# Mutations of a minibinder against a bacterial InsA zinc ribbon protein

The binder covers two helices and their connecting loop in the C-terminal half of a bacterial InsA N-terminal zinc ribbon domain-containing protein. This surface is a hydrophobic patch bordered by charged side chains.

Target sequence: MENQKCQNKCPRCQSEEVVKNGHIHNGKQRYICKQCGRQFVKDPQNKPVSDEQKALIDKLLLEKIPLAGIARVVGVSERWLQNYVNVVYDK

Starting binder, 84 residues: SNRDFLEMARNLIRNALNAARNRRYSREELEDIRRILDILFDTAERVEEESEEDTEEIYREARRYYRRGRRIVERKLREIEESQ

The two are predicted to dock like this:
């Protein structure tokens, strides 16, 4: 059993029928789901922020710790964290 | 899982310890690191209390990093107070 084969699933329908579909303008590999046609970007070399990490970030934000401090300790960029706050908290 | 969550908390506590040890920070930044340490370790304690198995070693590592980080931050805060 090879764990690498199950890394790419369609984010819409969860199908594993995903193939490479060129690159977006920043060079990252784009994929398309053969089942539903959804196009998305997934870079296996970039690790997504895990649900556990997000939960801990949420607790730190709730305690009003400055973004710079959170980003530094958690190991995410300030840009990523700013965007996360904007999406989750609407400013 | 509780194990994955404890591992993440331990890792972030270690990061906070390393930040406190390896960089020069203002009083306010050190107080923020102290709060981060306290919040992360409090969370780890609660998860350990609810854990079913095999998390005691991870929790002890988190506690060790937390205690060490707390000592470093408290020492540096005292040094700033004494330099004023």
């Amino acid at each position: 059993m090879e764990n690498q084969k199950c890394q790419n699933k369609c984010p819409r329908c969860q199908s594993e029928e995903v193939v490479k579909n060129g690159h977006i303008h920043n060079g990252k590999q784009r994929y398309i789901c053969k089942q539903c046609g959804r196009q998305f970007v997934k870079d296996p070399q970039n690790k997504p922020v895990s649900d556990e990490q997000k939960a801990l970030i949420d607790k730190l934000l709730l305690e009003k710790i400055p973004l710079a401090g959170i980003a530094r300790v958690v190991g995410v960029s300030e840009r990523w964290l700013q965007n996360y706050v904007n999406v989750v908290y609407d400013k | 899982s509780n194990r994955d969550f404890l591992e993440m908390a331990r890792n972030l506590i270690r990061n906070a310890l390393n930040a406190a040890r390896n960089r020069r920070y203002s009083r306010e930044e050190l107080e923020d690191i102290r709060r981060i340490l306290d919040i992360l370790f409090d969370t780890a304690e609660r998860v350990e209390e609810e854990s079913e198995e095999d998390t005691e070693e991870i929790y002890r590592e988190a506690r060790r990093y937390y205690r060490r980080g707390r000592r470093i931050v408290e020492r540096k805060l005292r040094e700033i107070e004494e330099s004023q």

The binder's first two helices lie across target L56, L60, I65, V73 and V74, with target E52, K59, E63 and R72 around the rim. All structures and mutational effects here are inferred from computation rather than measured. Each design is built on the running best and compared with it.

## L12F and T43S

With L12F and T43S together, predicted binding drops. In helix 1, F12 keeps the leucine's contacts with target L56 and V74 and adds Q53. In helix 2, the smaller S43 retains target K59 but loses L56. Either crowding at 12 or lost packing at 43 could be responsible, and neither mutation is kept.

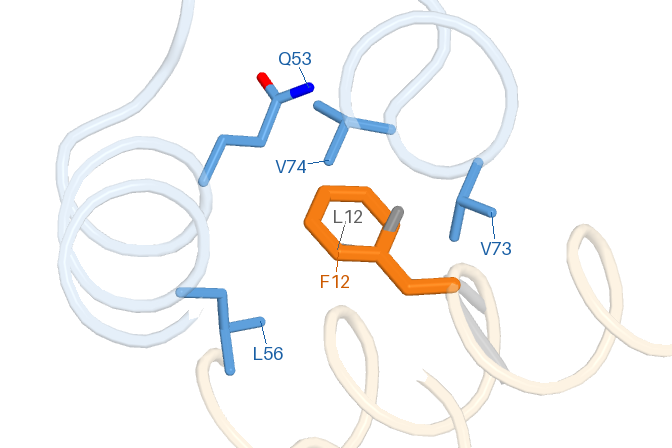
L12F beside target Q53, L56, V73 and V74, with the old side chain gray, the new one orange and target residues blue. Throughout, dashed lines are the polar contacts of just the one model drawn; some don't hold up in repeat predictions, and the text doesn't count them.

## T43Q

With T43Q, the binder is predicted to bind more avidly. Glutamine rests against target L56 and K59, as threonine does, so the contacts alone do not explain the gain. Its greater reach and helix propensity may help. This design becomes the running best.

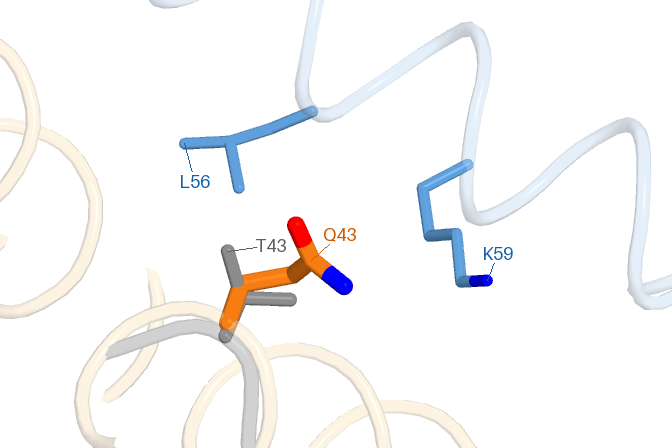
T43Q with target L56 and K59.

## I33L

Variant I33L is modelled as an improved binder. In helix 2, isoleucine has no consistent target contact, and leucine only grazes target V73. The benefit may instead reflect leucine's better fit within a helix. I33L is carried forward.

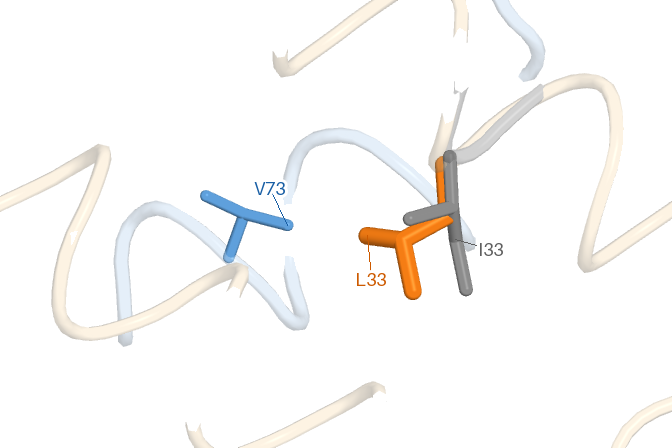
I33L with target V73.

## D4A

In silico, D4A should leave affinity about the same. Alanine removes a negative charge from helix 1 near target E52 while still touching that residue. The apparent repulsion seems to cost little, and D4 stays.

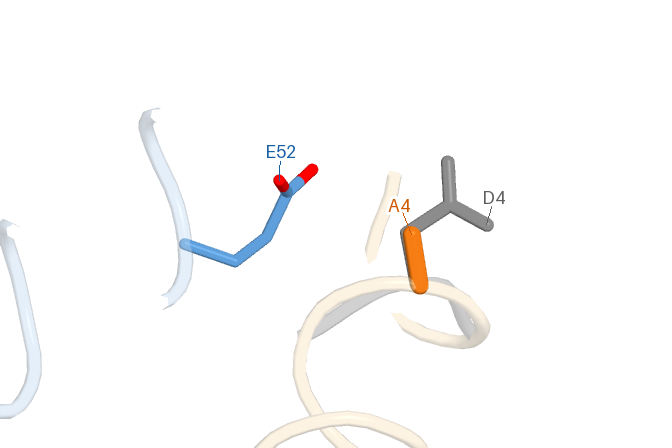
D4A with target E52.

## R46E

On trying R46E, predicted binding holds steady. In the starting design, this helix 2 arginine lies near the similarly charged target K59, but in the running best it has no persistent contact. Glutamate finds none either and is not adopted.

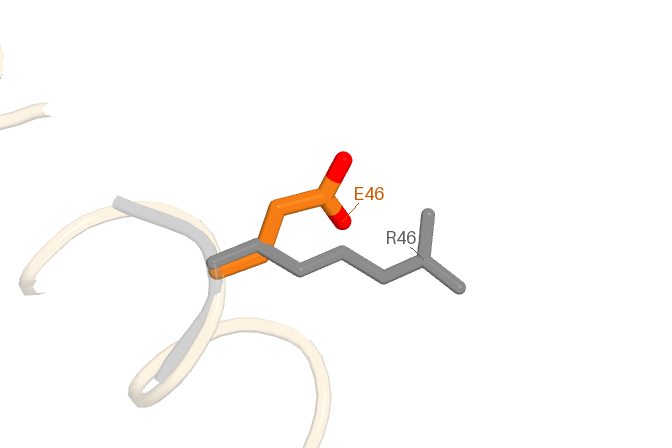
R46E, with no target residue near enough to draw.

## R35P and L40Q

With R35P and L40Q, the binder is expected to bind far less avidly. In the running best, R35 hydrogen-bonds to the backbone of target E63 and lies against I65, while L40 contacts target L56. The variant cannot be placed reliably, so its contacts are unknown. Proline could disrupt helix 2, and glutamine could spoil hydrophobic packing. Both are discarded.

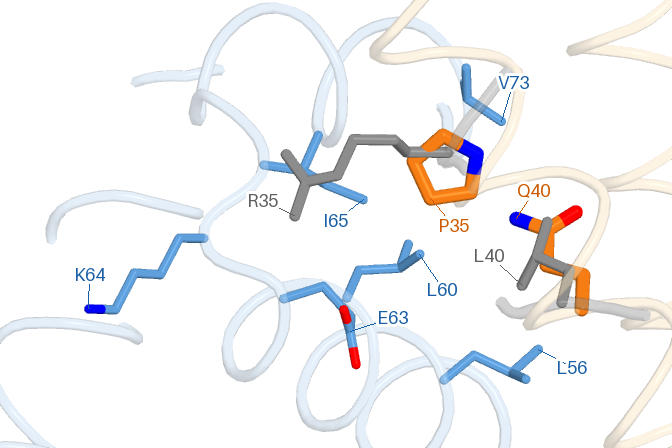
R35P and L40Q with target L56, L60, E63, K64, I65 and V73.

## L40N

Variant L40N is predicted to be a severely compromised binder. Again the model finds no trustworthy arrangement. A polar replacement at 40 is thus damaging even without the proline, probably because an amide cannot replace leucine's nonpolar contact with target L56. L40 is retained.

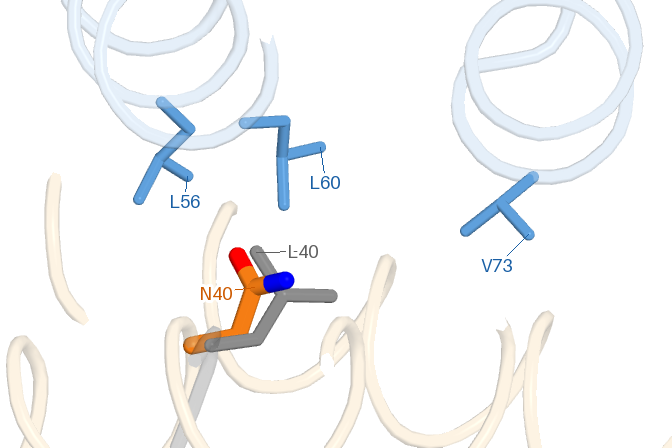
L40N with target L56, L60 and V73.

## R23E and Y25L

In silico, R23E with Y25L should raise affinity. Both sit in the loop between binder helices 1 and 2. R23 has no consistent contact in the running best, whereas E23 forms a salt bridge with target R72. L25 takes over the tyrosine's packing against R72, and binder A19 now joins it. Complementing this arginine's charge and aliphatic stem plausibly helps, although the mutations' shares cannot be separated. Both enter the running best.

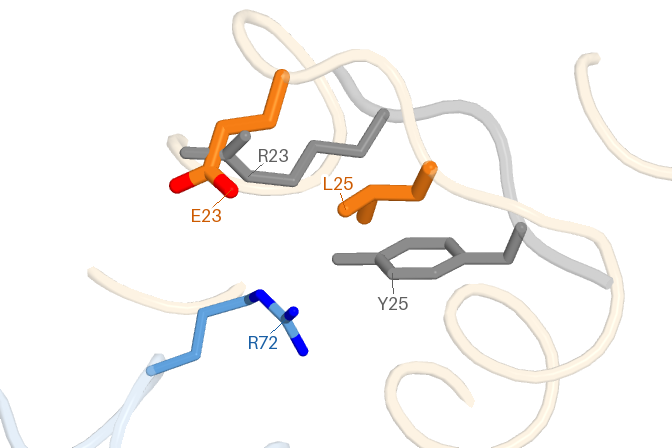
R23E and Y25L with target R72.

## D4R

When D4R is tried, modelled binding is essentially unchanged. Arginine keeps the contact with target E52 and replaces like charges with a salt bridge. Since negative, neutral and positive residues fare alike here, solvent may be screening the interaction. D4 remains.

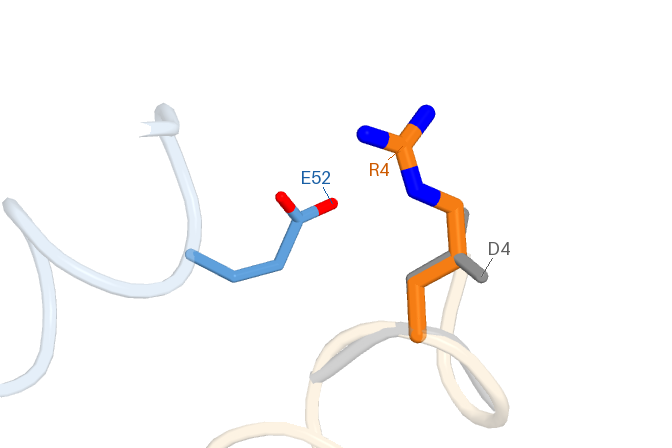
D4R with target E52, the old binder superposed on the new pose.

## F5W

With F5W, the binder is predicted to bind less avidly. Tryptophan meets the same target residues as phenylalanine, E52 and L56, but neighbouring binder D4 loses its packing against E52. The larger ring may displace the start of helix 1. F5 is kept.

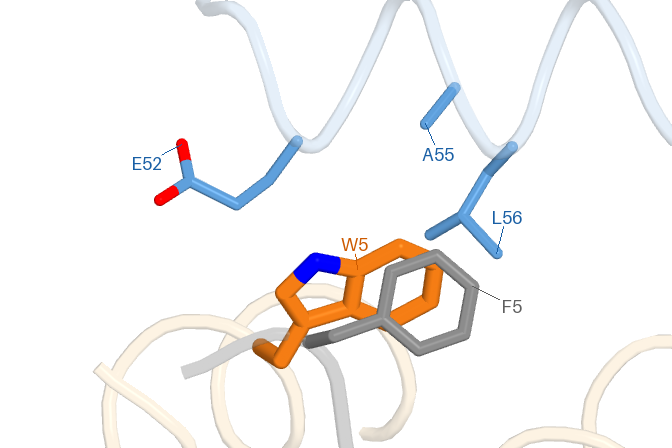
F5W with target E52, A55 and L56.

## N15L

Variant N15L behaves in the model as a compromised binder. N15, in helix 1, lies against target V73 and hydrogen-bonds to its backbone. Leucine cannot form that bond and only brushes target H25, R30 and V73. Added packing between binder E23 and target R72 apparently does not compensate, so N15 stays.

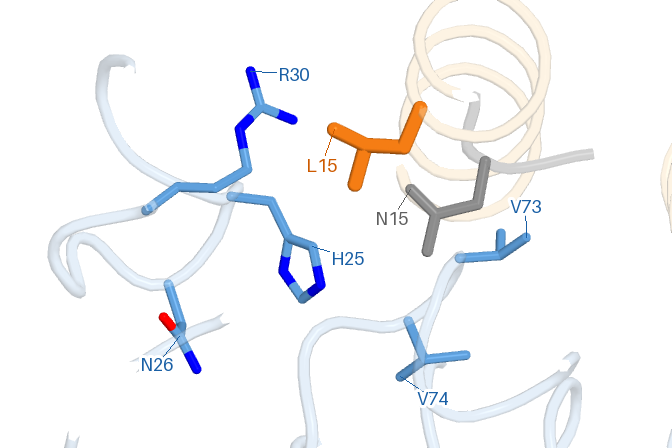
N15L with target H25, N26, R30, V73 and V74.

## R14N

In silico, R14N should make little difference to affinity. Neither side chain engages the target consistently, suggesting that this helix 1 position lies outside the main interface. The running best is unchanged.

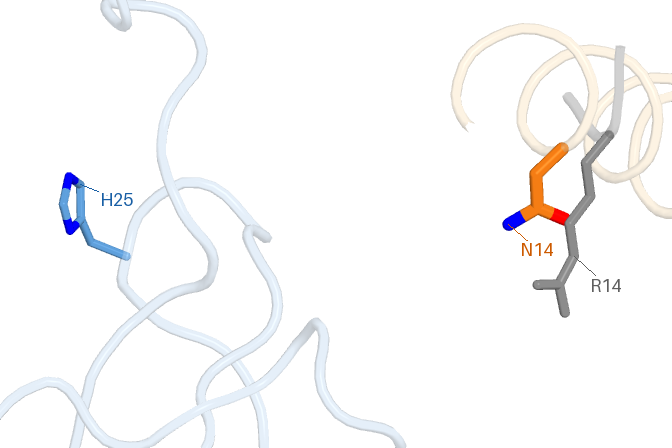
R14N with target H25.

## S1T and L25Q

For S1T with L25Q, computed binding drops. At the binder's N-terminus, threonine skims target E52 just as serine does. Q25, however, gives up the leucine's packing against target R72, which also loses its contact with binder A19 and a salt bridge with binder E29. This points to L25Q as the likelier cause, though it is not tested alone. Neither mutation is kept.

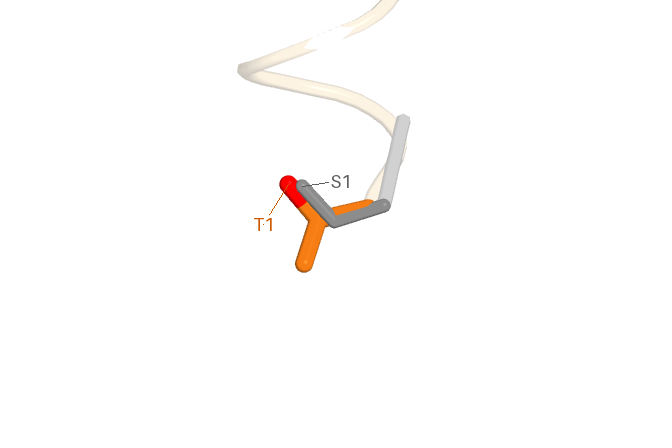
S1T, with no target residue near enough to draw.

## L12K

With L12K, the binder is expected to bind much less avidly. Lysine loses target L56, keeps V74, reaches Q53 and V73, and hydrogen-bonds to the V74 backbone. Binder D4 and I39 also lose their packing against target E52 and I65, respectively. The new bond probably cannot repay the cost of bringing a charge onto the hydrophobic patch. L12 is retained.

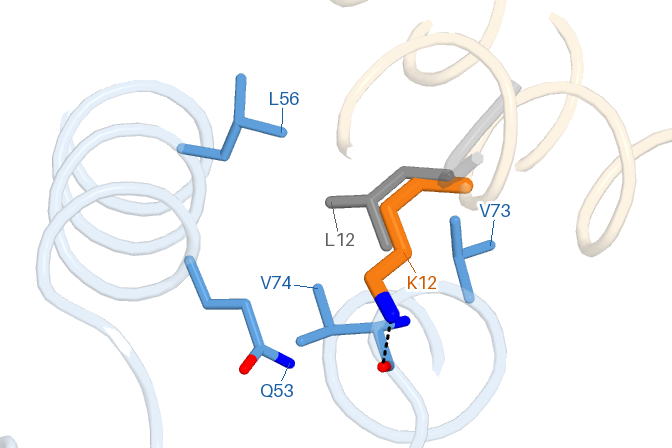
L12K with target Q53, L56, V73 and V74.

## L12E

Variant L12E is also modelled as a badly compromised binder. Glutamate preserves the contacts with target L56 and V74, but binder A16 loses target V73, while binder S1 gains a backbone hydrogen bond to target E52. The large penalty for either charge suggests that position 12 needs to be nonpolar, and leucine stays.

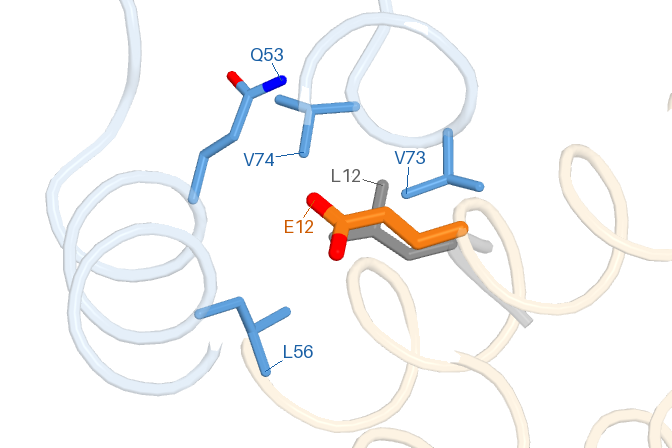
L12E with target Q53, L56, V73 and V74.

## R14Y

In silico, R14Y should not appreciably alter affinity. Unlike arginine, tyrosine settles against target I24 and H25, away from the helical patch. These peripheral contacts seem to add little, and the mutation is not adopted.

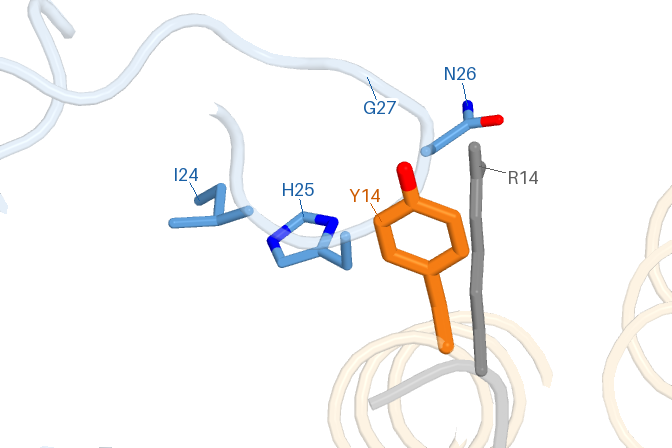
R14Y with target I24, H25, N26 and G27.

## The final design and what the target favors

The best design overall combines R23E, Y25L, I33L and T43Q. It is predicted to bind far better than the starting design, and its interface is modelled with confidence.

Final binder: SNRDFLEMARNLIRNALNAARNERLSREELEDLRRILDILFDQAERVEEESEEDTEEIYREARRYYRRGRRIVERKLREIEESQ

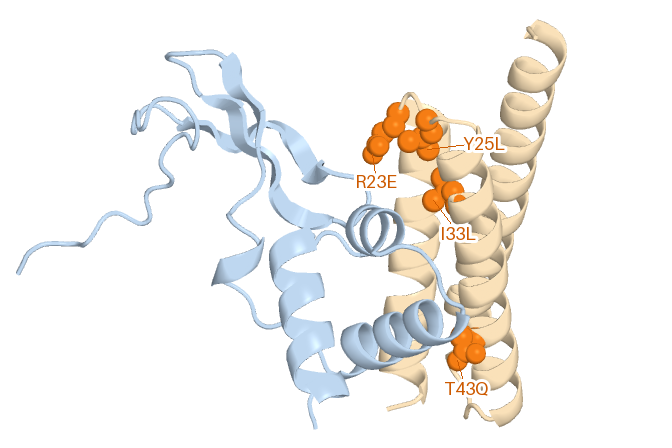
The final complex, with the target pale blue, the binder pale orange and side chains that differ from the start as orange spheres.

The predictions favor a nonpolar centre. Binder F5, M8, L12 and L40 surround target L56, while binder I36 and I39 cover target L60 and I65, although M8, I36 and I39 are untested by mutation. In helix 2, leucine is preferred to isoleucine at 33, and glutamine to threonine at 43.

At the rim, the predictions favor keeping binder N15 for its hydrogen bond to the target V73 backbone. Binder R35 makes a similar bond to target E63, but its contribution is not isolated. Target R72 appears best served by acidic partners, binder E23 and E29, together with nonpolar packing from binder A19 and L25.

The predictions argue against charge at binder position 12, polar amides at 40, tryptophan at 5 and, less certainly, proline at 35 and glutamine at 25. Binder positions 4, 14 and 46 tolerate the mutations tried, but even a new salt bridge or aromatic contact among them brings no predicted gain.